# Designing a nanobody against a Roseobacter DUF3223 protein

The target is a DUF3223 domain-containing protein from Roseobacter sp., and the sequence used here may be just one domain of it.

Target sequence: MARKIPVTVGGIEYESKKDAIEHFKKMLNRYDIGDRVSAGDQAELHELVKRHPEAEARIGTGVESFSVRDGDFGTQCFSITRLDGTTQNFSFRACI

Its binding site combines helices, strands and loops. The binder is a 125-residue nanobody, whose three variable loops, CDR1, CDR2 and CDR3, extend from a supporting framework.

Starting nanobody: EVQLVESGGGLVQPGGSLRLSCAASGFTISDYFMAWFRQAPGKEREGVSGILIDDGSTYYADSVKGRFTISSDNAKNTVYLQMNSLRPEDTAVYYCARLLDDGIDSLTADDFAYWGKGTLVTVSS

Folding the sequences together gives this model.
């Protein structure tokens, strides 16, 4: 029997990695490619991206906003627009 | 320990064909989404093709669709990439990769935890 390991993102605790993944998967699926992420969801994503193993590289000059852009293989993914205007896709799963 | 070993790269003329192999050990390929990525000099690593062997689903980048075919041999625990009608822009190091988790709804190279060392494909006249 696999042991569940809780995940905390920005003060919100999920009982398992699977629960956190489902939350952000549902969040992503509310958007289409090209959409800007809502203000409430951006706050959650800002806390999430800090958990990325390479958070400094992903954030770069700083986060201006979040959007949804093209991923690989015809998928979509979350993306950072940095303060210097550059963009950076990131995996929400890698943050969990 | 998970290991992925690519082979089959080489020098080929435009219009030619190559078949790449990715021999996997330490896990069963049919349980995971397996993919090929490539990286050309000075460019970012990009997804080429993927396969979810359990249900037979295959995925291709637009730039290779119709020319490349991903397949597997479960008995040999090996994934293949048949590359036909090769072009100079296909020149790259090709990497085999295994998805970290089981979701394929949002994929970047970030989502793959295990990578081979790569095999070089050069398409030049």
């Amino acid at each position: 029997m696999a042991r569940k390991i809780p995940v905390t993102v920005g003060g919100i605790e999920y009982e398992s990695k699977k629960d956190a993944i489902e939350h952000f998967k549902k969040m992503l699926n509310r958007y289409d490619i090209g959409d800007r992420v809502s203000a409430g969801d951006q706050a959650e994503l800002h806390e999430l991206v800090k958990r990325h193993p390479e958070a400094e590289a992903r954030i770069g000059t700083g986060v201006e906003s979040f959007s949804v852009r093209d991923g690989d293989f015809g998928t979509q993914c979350f993306s950072i627009t940095r303060l210097d205007g550059t963009t950076q896709n990131f995996s929400f799963r890698a943050c969990i | 320990e998970v290991q992925l070993v690519e082979s089959g790269g080489g020098l080929v003329q435009p219009g030619g064909s190559l078949r790449l192999s990715c021999a996997a050990s330490g896990f069963t390929i049919s349980d995971y989404f397996m993919a090929w990525f490539r990286q050309a000099p000075g460019k970012e690593r990009e997804g080429v093709s993927g396969i979810l062997i359990d249900d037979g689903s295959t995925y291709y980048a637009d730039s290779v669709k119709g020319r490349f075919t991903i397949s597997s041999d479960n008995a040999k625990n090996t994934v293949y990439l048949q590359m036909n009608s090769l072009r100079p822009e296909d020149t790259a190091v090709y990497y085999c990769a295994r998805l970290l988790d089981d979701g394929i709804d949002s994929l970047t190279a970030d989502d793959f935890a295990y990578w081979g060392k790569g095999t070089l494909v050069t398409v030049s006249s």

Residues are numbered sequentially along each chain, without an antibody numbering scheme. All structures and binding effects described here are computed, and none has been measured.

At the start, binder Phe33, Ala35, Phe37, Tyr59 and Phe112 surround target Phe73, while CDR3 also reaches target Lys25, His52, Arg58, Ser91 and Arg93, among others. Every substitution is made in the binder, on the best design so far.

## Variant 1

Problem: What happens on changing tyrosine 59 to aspartate in CDR2, with aspartate 101 to glutamate and phenylalanine 112 to isoleucine in CDR3?

Solution: Predicted binding is reduced. Binder Tyr59 and Phe112 both lie against target Phe73 beforehand, while Asp101 only grazes target Ile21 and Arg93. The variant cannot be placed reliably, so its contacts are unknown. Removing aromatic neighbours of Phe73 is a plausible cause, though the substitutions are not separated. The starting design stays.

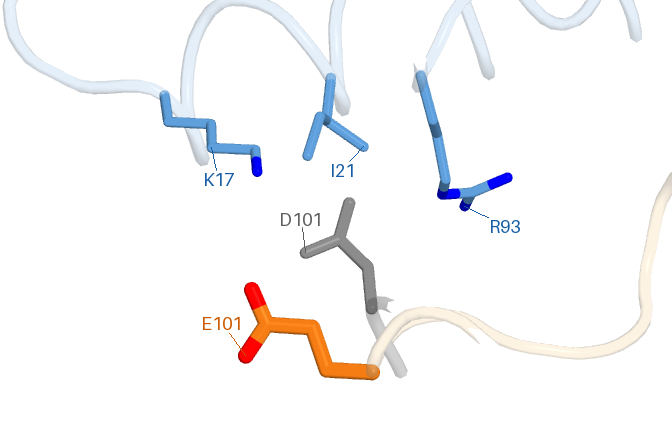
Aspartate 101 to glutamate, laid onto the earlier pose near target Lys17, Ile21 and Arg93, with the old side chain gray, the new one orange and target residues blue. Each close-up shows one of several predicted models, with close polar atoms joined by dashes; the discussion ignores those that don't recur across predictions.

## Variant 2

Problem: How does CDR3 respond to changing serine 106 to methionine and leucine 107 to glycine?

Solution: This variant ranks lower and is dropped. Binder Ser106 originally hydrogen-bonds to the backbone of target Gln76. Binder Leu107 rests against target Phe73 and Thr75, and its backbone bonds to Asp72 and Thr75. No dependable arrangement emerges afterwards. Methionine lacks serine's hydroxyl, and glycine trades packing for flexibility, so either could be responsible.

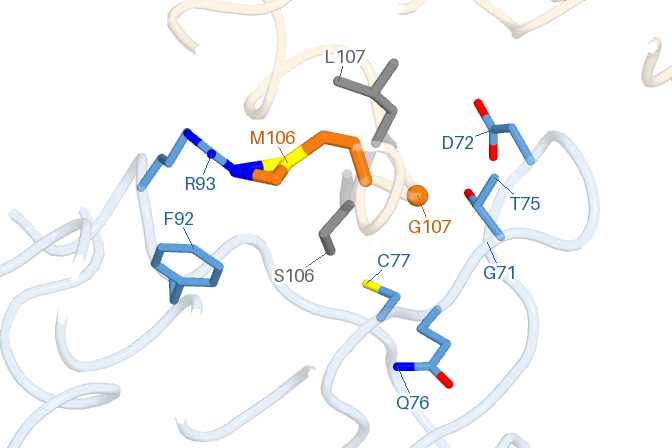
Serine 106 to methionine and leucine 107 to glycine, with target residues including Asp72, Thr75, Gln76 and Cys77.

## Variant 3

Problem: What is the effect of changing glycine 50 to serine in CDR2?

Solution: The modelled interaction gets stronger. Binder Gly50, with no side chain, hardly reaches target Phe73, whereas serine sits against the ring. Binder Tyr59 also gains contact with target Gly74. A small side chain probably fills spare room here without crowding its neighbours. Ser50 is carried forward.

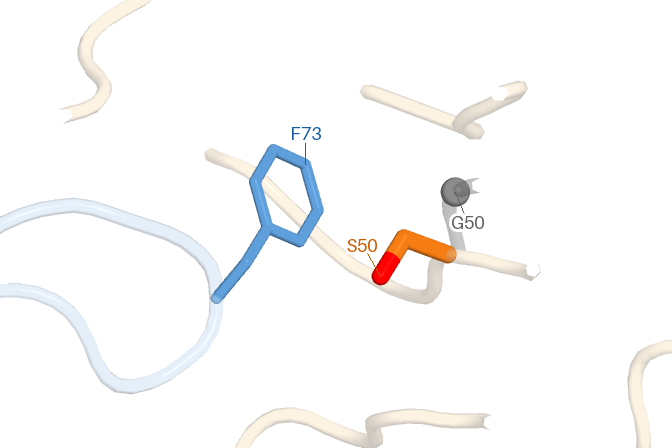
Glycine 50 to serine, beside target Phe73.

## Variant 4

Problem: What follows from changing serine 50 to histidine and tyrosine 59 to tryptophan in CDR2, plus leucine 107 to methionine in CDR3?

Solution: The variant falls far behind in the prediction. All three original binder residues touch target Phe73, and the new complex has no trustworthy geometry. Histidine and tryptophan both add bulk and may overfill the space around that ring, although the methionine could also contribute. None is kept.

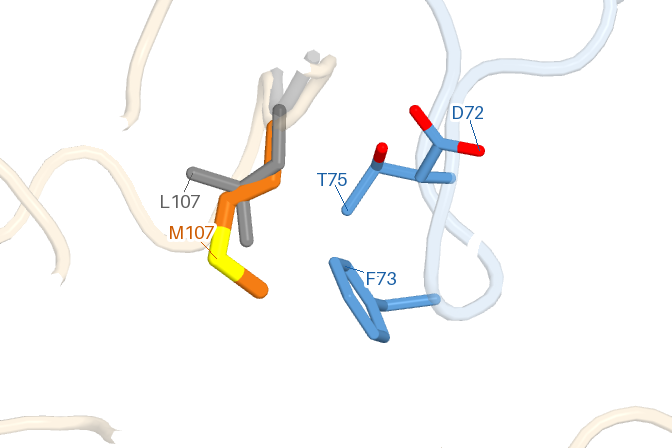
Leucine 107 to methionine, with target Asp72, Phe73 and Thr75.

## Variant 5

Problem: How does the design fare on changing only leucine 107 to arginine in CDR3?

Solution: Predicted binding is greatly reduced. Binder Leu107 offers a compact hydrophobic surface to target Phe73 and Thr75, alongside its backbone bonds. With arginine, the binder's position becomes uncertain. The loop as it stands may be unable to accommodate a longer, charged side chain. Leucine stays for the next variant.

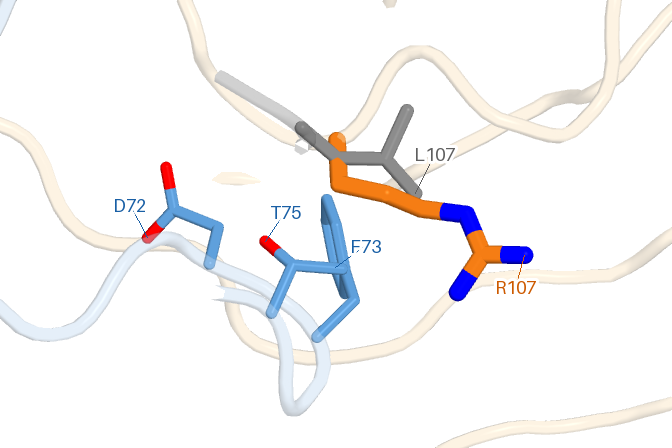
Leucine 107 to arginine, with target Asp72, Phe73 and Thr75.

## Variant 6

Problem: Does changing isoleucine 104 to leucine in CDR3 make a difference?

Solution: The substitution is predicted to be helpful, and Leu104 is kept. Both side chains merely brush target Thr75, so the contacts do not explain the gain. Leucine branches farther from the backbone than isoleucine, which might suit the loop's shape.

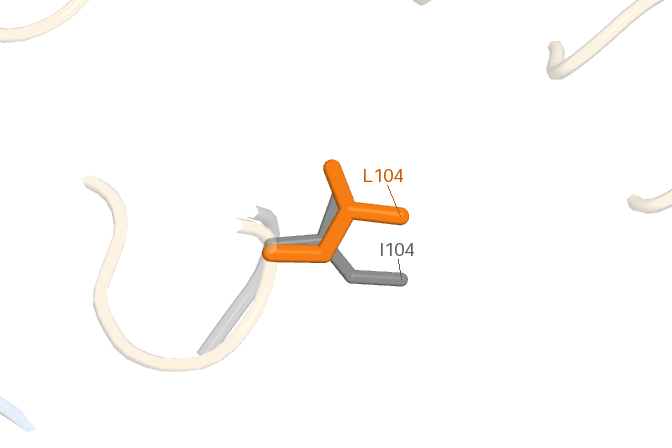
Isoleucine 104 to leucine, with no target residue close enough to be drawn.

## Variant 7

Problem: What comes of changing alanine 35 to glutamate in CDR1, with aspartate 101 to glutamate and leucine 107 to serine in CDR3?

Solution: The variant ranks far lower and is set aside. Beforehand, binder Ala35 and Leu107 both meet target Phe73, while Asp101 has no lasting target contact. No reliable complex is predicted afterwards. A large, charged group at 35 could disrupt the pocket around the ring, and serine offers less packing at 107, but their separate effects are unknown.

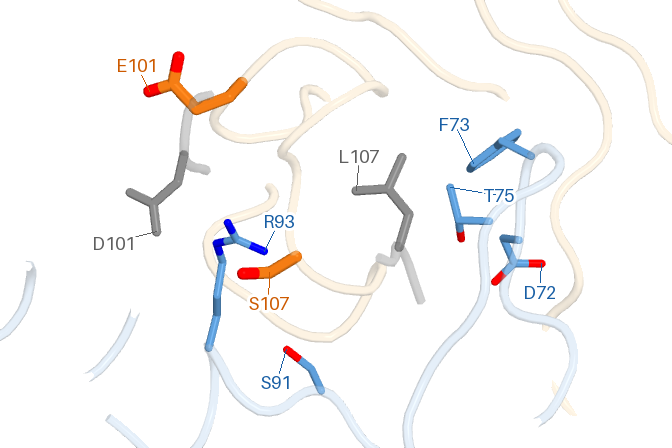
Leucine 107 to serine and aspartate 101 to glutamate, laid onto the earlier pose with target Asp72, Phe73, Thr75, Ser91 and Arg93.

## Variant 8

Problem: What does changing aspartate 105 to asparagine in CDR3 do?

Solution: The modelled interaction gets much weaker. Binder Asp105 leans against target Lys25 and forms a salt bridge with target Arg93. Asparagine has a similar shape but no charge, and the variant finds no convincing position. This version of the loop may depend on that salt bridge. The best design so far retains aspartate.

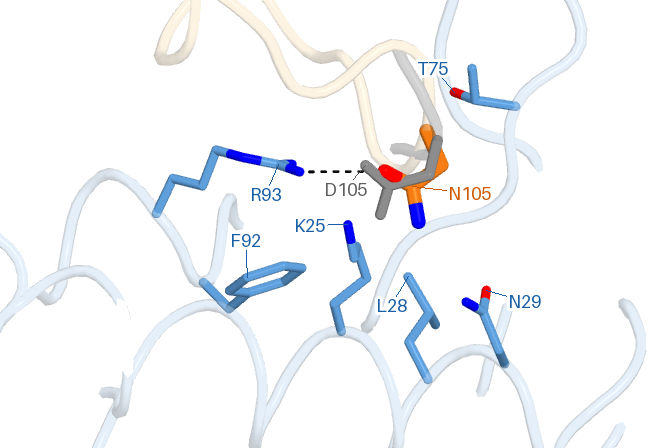
Aspartate 105 to asparagine, with target residues including Lys25, Leu28, Asn29 and Arg93.

## Variant 9

Problem: What results from changing tyrosine 59 to histidine in CDR2 and threonine 108 to isoleucine in CDR3?

Solution: The pair comes out ahead in the prediction, and both are kept. Like the tyrosine before it, binder His59 touches target Phe73 and Gly74 and hydrogen-bonds to the Gly74 backbone. Binder Thr108 meets target Cys77, but Ile108 also reaches Gly71, Asn89, Phe90 and Ser91. Binder Asp110 picks up a bond to the target Ser91 backbone. Broader hydrophobic packing is an appealing explanation, though neither substitution is tested alone.

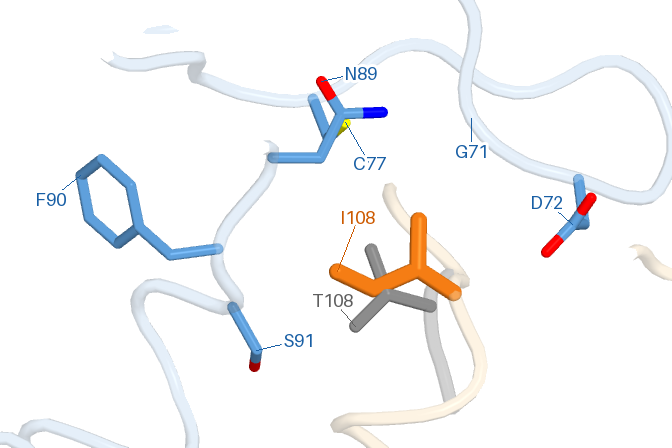
Threonine 108 to isoleucine, with target Gly71, Asp72, Cys77, Asn89, Phe90 and Ser91.

## Variant 10

Problem: Where does the design stand after changing aspartate 55 to valine in CDR2, with glycine 103 to glutamate and aspartate 110 to glutamate in CDR3?

Solution: Predicted binding is improved, and all three go forward. Binder position 55 makes no persistent target contact in either form. Gly103 only skims target Arg93, while Glu103 forms a salt bridge with target Lys25, despite lying near the like-charged target Glu22.

Binder Glu110 preserves the aspartate's salt bridge to target Arg58 and its hydrogen bonds to His52 and the Ser91 backbone. The backbone of binder Ser106 also gains a bond to target Arg93. The new polar contacts may help, but the credit cannot be divided.

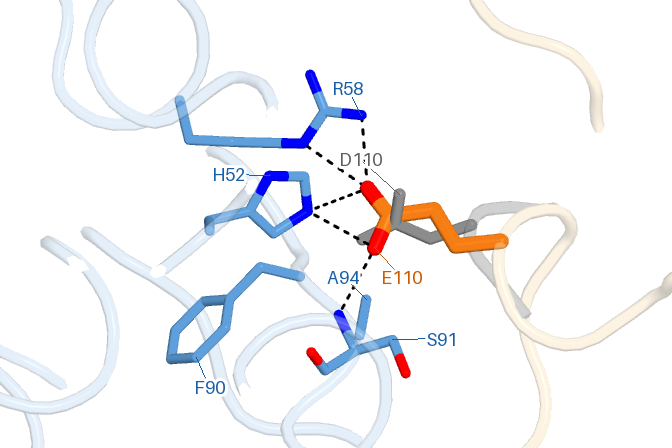
Aspartate 110 to glutamate, with target His52, Arg58, Phe90, Ser91 and Ala94.

## Variant 11

Problem: What happens in CDR3 on changing leucine 100 to serine, aspartate 105 to asparagine and leucine 107 to arginine together?

Solution: This variant ranks higher and becomes the best design so far. Binder Ser100 touches and hydrogen-bonds to target Arg93, where leucine had no stable contact. Binder Asn105 gives up the Arg93 salt bridge, but lies against target Lys25 and Leu28 and bonds to Asn29 and the Lys25 backbone. Binder Arg107 keeps leucine's contacts.

Elsewhere, binder Asp102 gains a salt bridge to target Arg93 and contact with Ile21, and binder Leu104 meets target Phe92. Binder Ser106 loses its bonds to target Gln76 and Arg93.

Asn105 and Arg107 each ranked far lower when introduced alone into earlier designs. Ser100 and Asp102 may now take over the binding of Arg93, freeing position 105 for other partners. A substitution's value can depend on its neighbours.

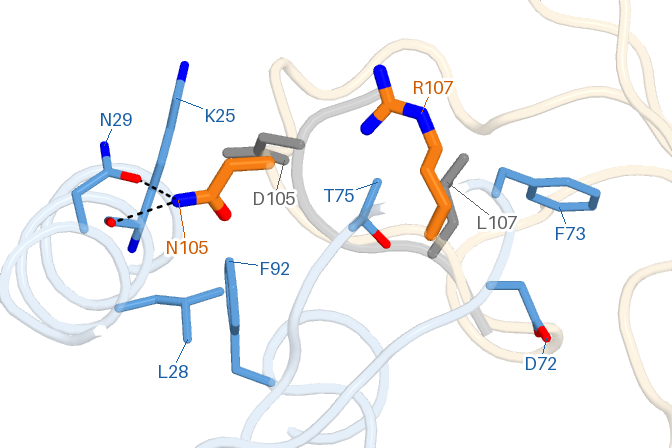
Aspartate 105 to asparagine and leucine 107 to arginine, with target residues including Lys25, Leu28, Asn29, Phe73 and Thr75.

## Variant 12

Problem: How does changing alanine 35 to methionine in CDR1 affect the design?

Solution: It is predicted to be very harmful. The methyl group of binder Ala35 sits against target Phe73, and with methionine the complex cannot be modelled with confidence. Together with the glutamate in variant 7, this suggests there is little room here, even for a hydrophobic side chain. Alanine stays.

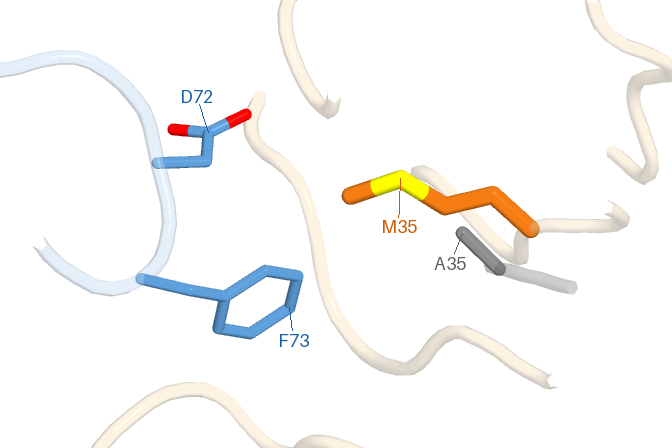
Alanine 35 to methionine, with target Asp72 and Phe73.

## Variant 13

Problem: What is the result of changing histidine 59 to leucine in CDR2?

Solution: The variant ranks much lower, so histidine remains. Binder His59 lies against target Phe73 and Gly74 and bonds to the Gly74 backbone. Leucine's side chain has neither a flat ring nor a hydrogen-bonding group, and its placement is unresolved. The position seems to prefer a polar ring of moderate size, as tyrosine and histidine provide.

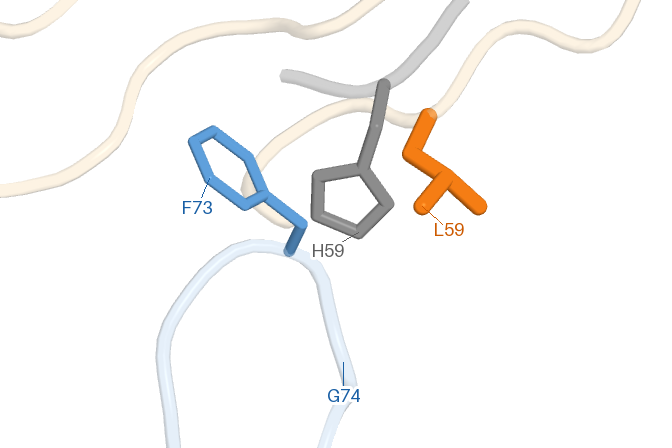
Histidine 59 to leucine, with target Phe73 and Gly74.

## Variant 14

Problem: What about changing histidine 59 to leucine in CDR2, with isoleucine 108 to valine and glutamate 110 to serine in CDR3?

Solution: Predicted binding is sharply reduced, and nothing is kept. No credible binding mode emerges. Valine could shrink the contact of binder Ile108 with target Cys77 and Phe90, and serine cannot replace the salt bridge from binder Glu110 to target Arg58. Since Leu59 alone already causes a large drop, this variant says little about either.

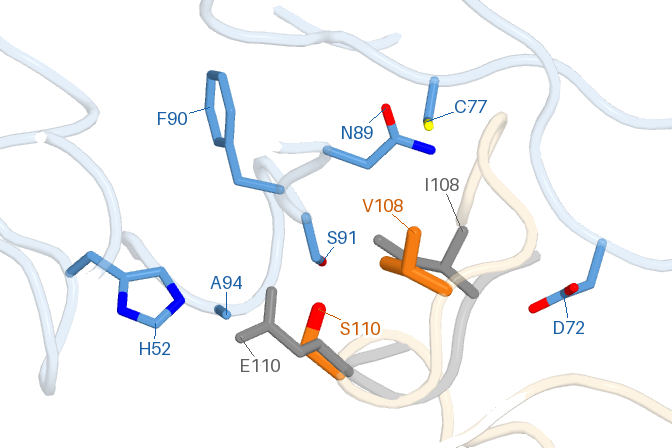
Glutamate 110 to serine and isoleucine 108 to valine, laid onto the earlier pose with target residues including His52, Cys77, Phe90 and Ser91.

## Variant 15

Problem: What follows from changing serine 57 to lysine in CDR2 and arginine 107 to leucine in CDR3?

Solution: The pair comes out far behind in the prediction and is discarded. Binder position 57 has no regular target partner either way. Leu107 keeps the backbone bonds to target Asp72 and Thr75 but loses contact with Phe73. Binder Ser106 regains its bond to target Gln76, while Ser100 loses packing against target Arg93, Asp102 leaves Ile21, and Glu110 loses its backbone bond to Arg93. The altered loop may now fit better with arginine, although an effect of Lys57 cannot be excluded.

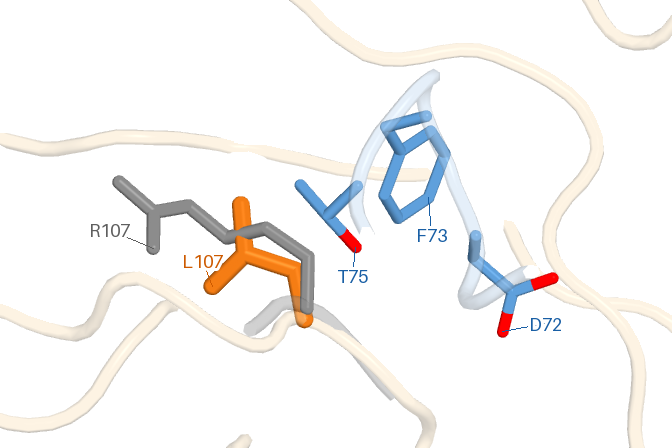
Arginine 107 to leucine, with target Asp72, Phe73 and Thr75.

## Variant 16

Problem: How does the design respond to changing glutamate 110 to leucine in CDR3?

Solution: The modelled interaction becomes far weaker. Binder Glu110 pairs with target Arg58, hydrogen-bonds to His52 and the Ser91 backbone, and touches Ala94. Leucine leaves the binder without a well-defined position. This polar patch probably needs a carboxylate, which both aspartate and glutamate supply. Glutamate is retained.

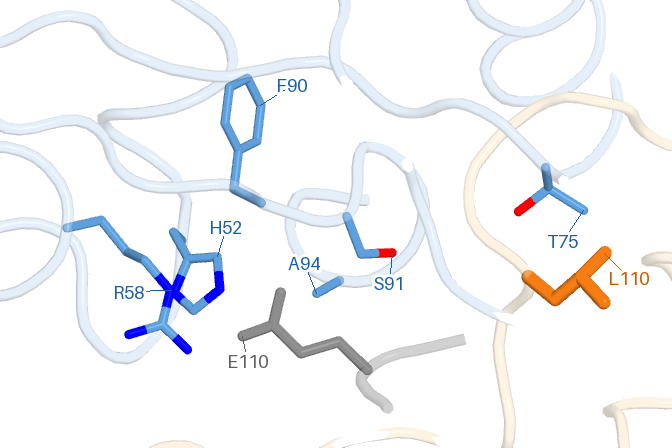
Leucine replacing glutamate 110, laid onto the earlier pose with target residues including His52, Arg58, Ser91 and Ala94.

## Variant 17

Problem: What does changing asparagine 105 to aspartate in CDR3 do at this stage?

Solution: Predicted binding is reduced, so asparagine stays. Binder Asp105 still touches target Lys25 and bonds to Asn29, but loses Leu28 and the bond to the Lys25 backbone, and its earlier Arg93 salt bridge does not return. Binder Asp102 gains packing against target Arg93 and Glu103 a backbone bond to Lys25, while Glu110 loses its backbone bond to Arg93. With Asp102 now supplying the charge, asparagine's ability to donate a hydrogen bond probably matters more than in variant 8.

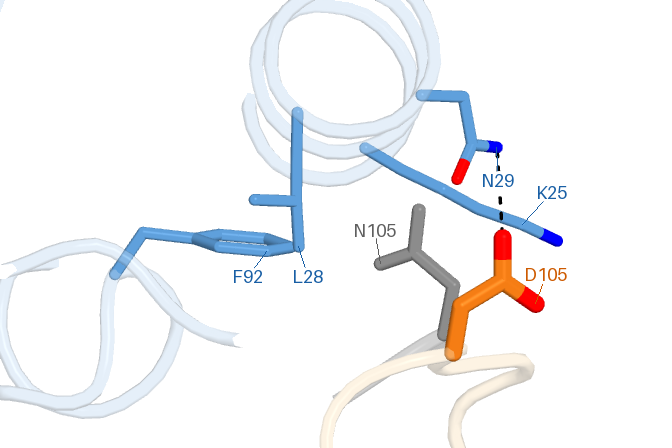
Asparagine 105 to aspartate, with target Lys25, Leu28, Asn29 and Phe92.

## Variant 18

Problem: What comes of changing aspartate 111 to tyrosine in CDR3?

Solution: The substitution is predicted to be strongly harmful and is not kept. Binder Asp111 hydrogen-bonds to target Ser91, and the tyrosine variant yields no dependable complex. The bulky ring may not fit where a short carboxylate does, or the lost charge may matter.

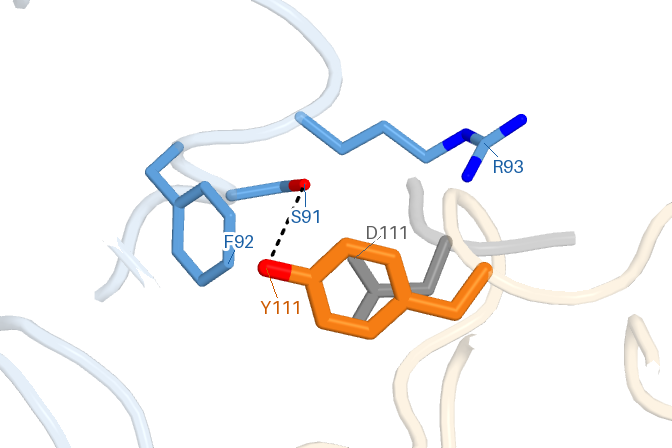
Aspartate 111 to tyrosine, with target Ser91, Phe92 and Arg93.

## The overall best design

Variant 11 is the overall best. It ranks far higher than the start and has a confidently predicted interface. It carries Ser50, Val55, His59, Ser100, Glu103, Leu104, Asn105, Arg107, Ile108 and Glu110.

Final nanobody: EVQLVESGGGLVQPGGSLRLSCAASGFTISDYFMAWFRQAPGKEREGVSSILIDVGSTHYADSVKGRFTISSDNAKNTVYLQMNSLRPEDTAVYYCARLSDDELNSRIAEDFAYWGKGTLVTVSS

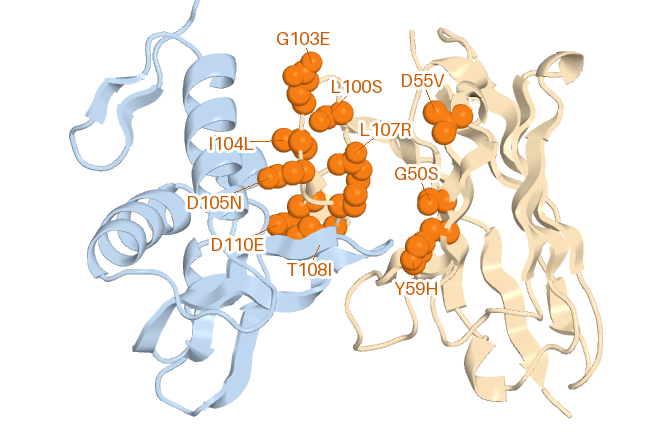
The whole final complex, with the target pale blue, the binder pale orange and side chains that differ from the start as orange spheres.

## What this target wants from a binder

The predictions favor a snug pocket around target Phe73, lined by binder Phe33, Phe37, Phe112 and Arg107, with small side chains at 35 and 50. A polar ring at binder position 59 borders this pocket and bonds to target Gly74. The backbones of binder Gly47 and Arg107 hold target Asp72.

In CDR3, they favor hydrophobic residues at 104 and 108, facing target Phe92 and the Cys77 and Phe90 patch respectively. They also favor an acid at 110 for target His52 and Arg58, and aspartate at 111 for target Ser91. Target Arg93 appears to need an acidic partner, first binder Asp105 and later Asp102, supported by Ser100.

The predictions disfavor bulk at binder positions 35 and 111, and leucine at 59 or 110. Asn105 and Arg107 come out ahead only in the remodelled loop, so they should not be copied into another design without their neighbours.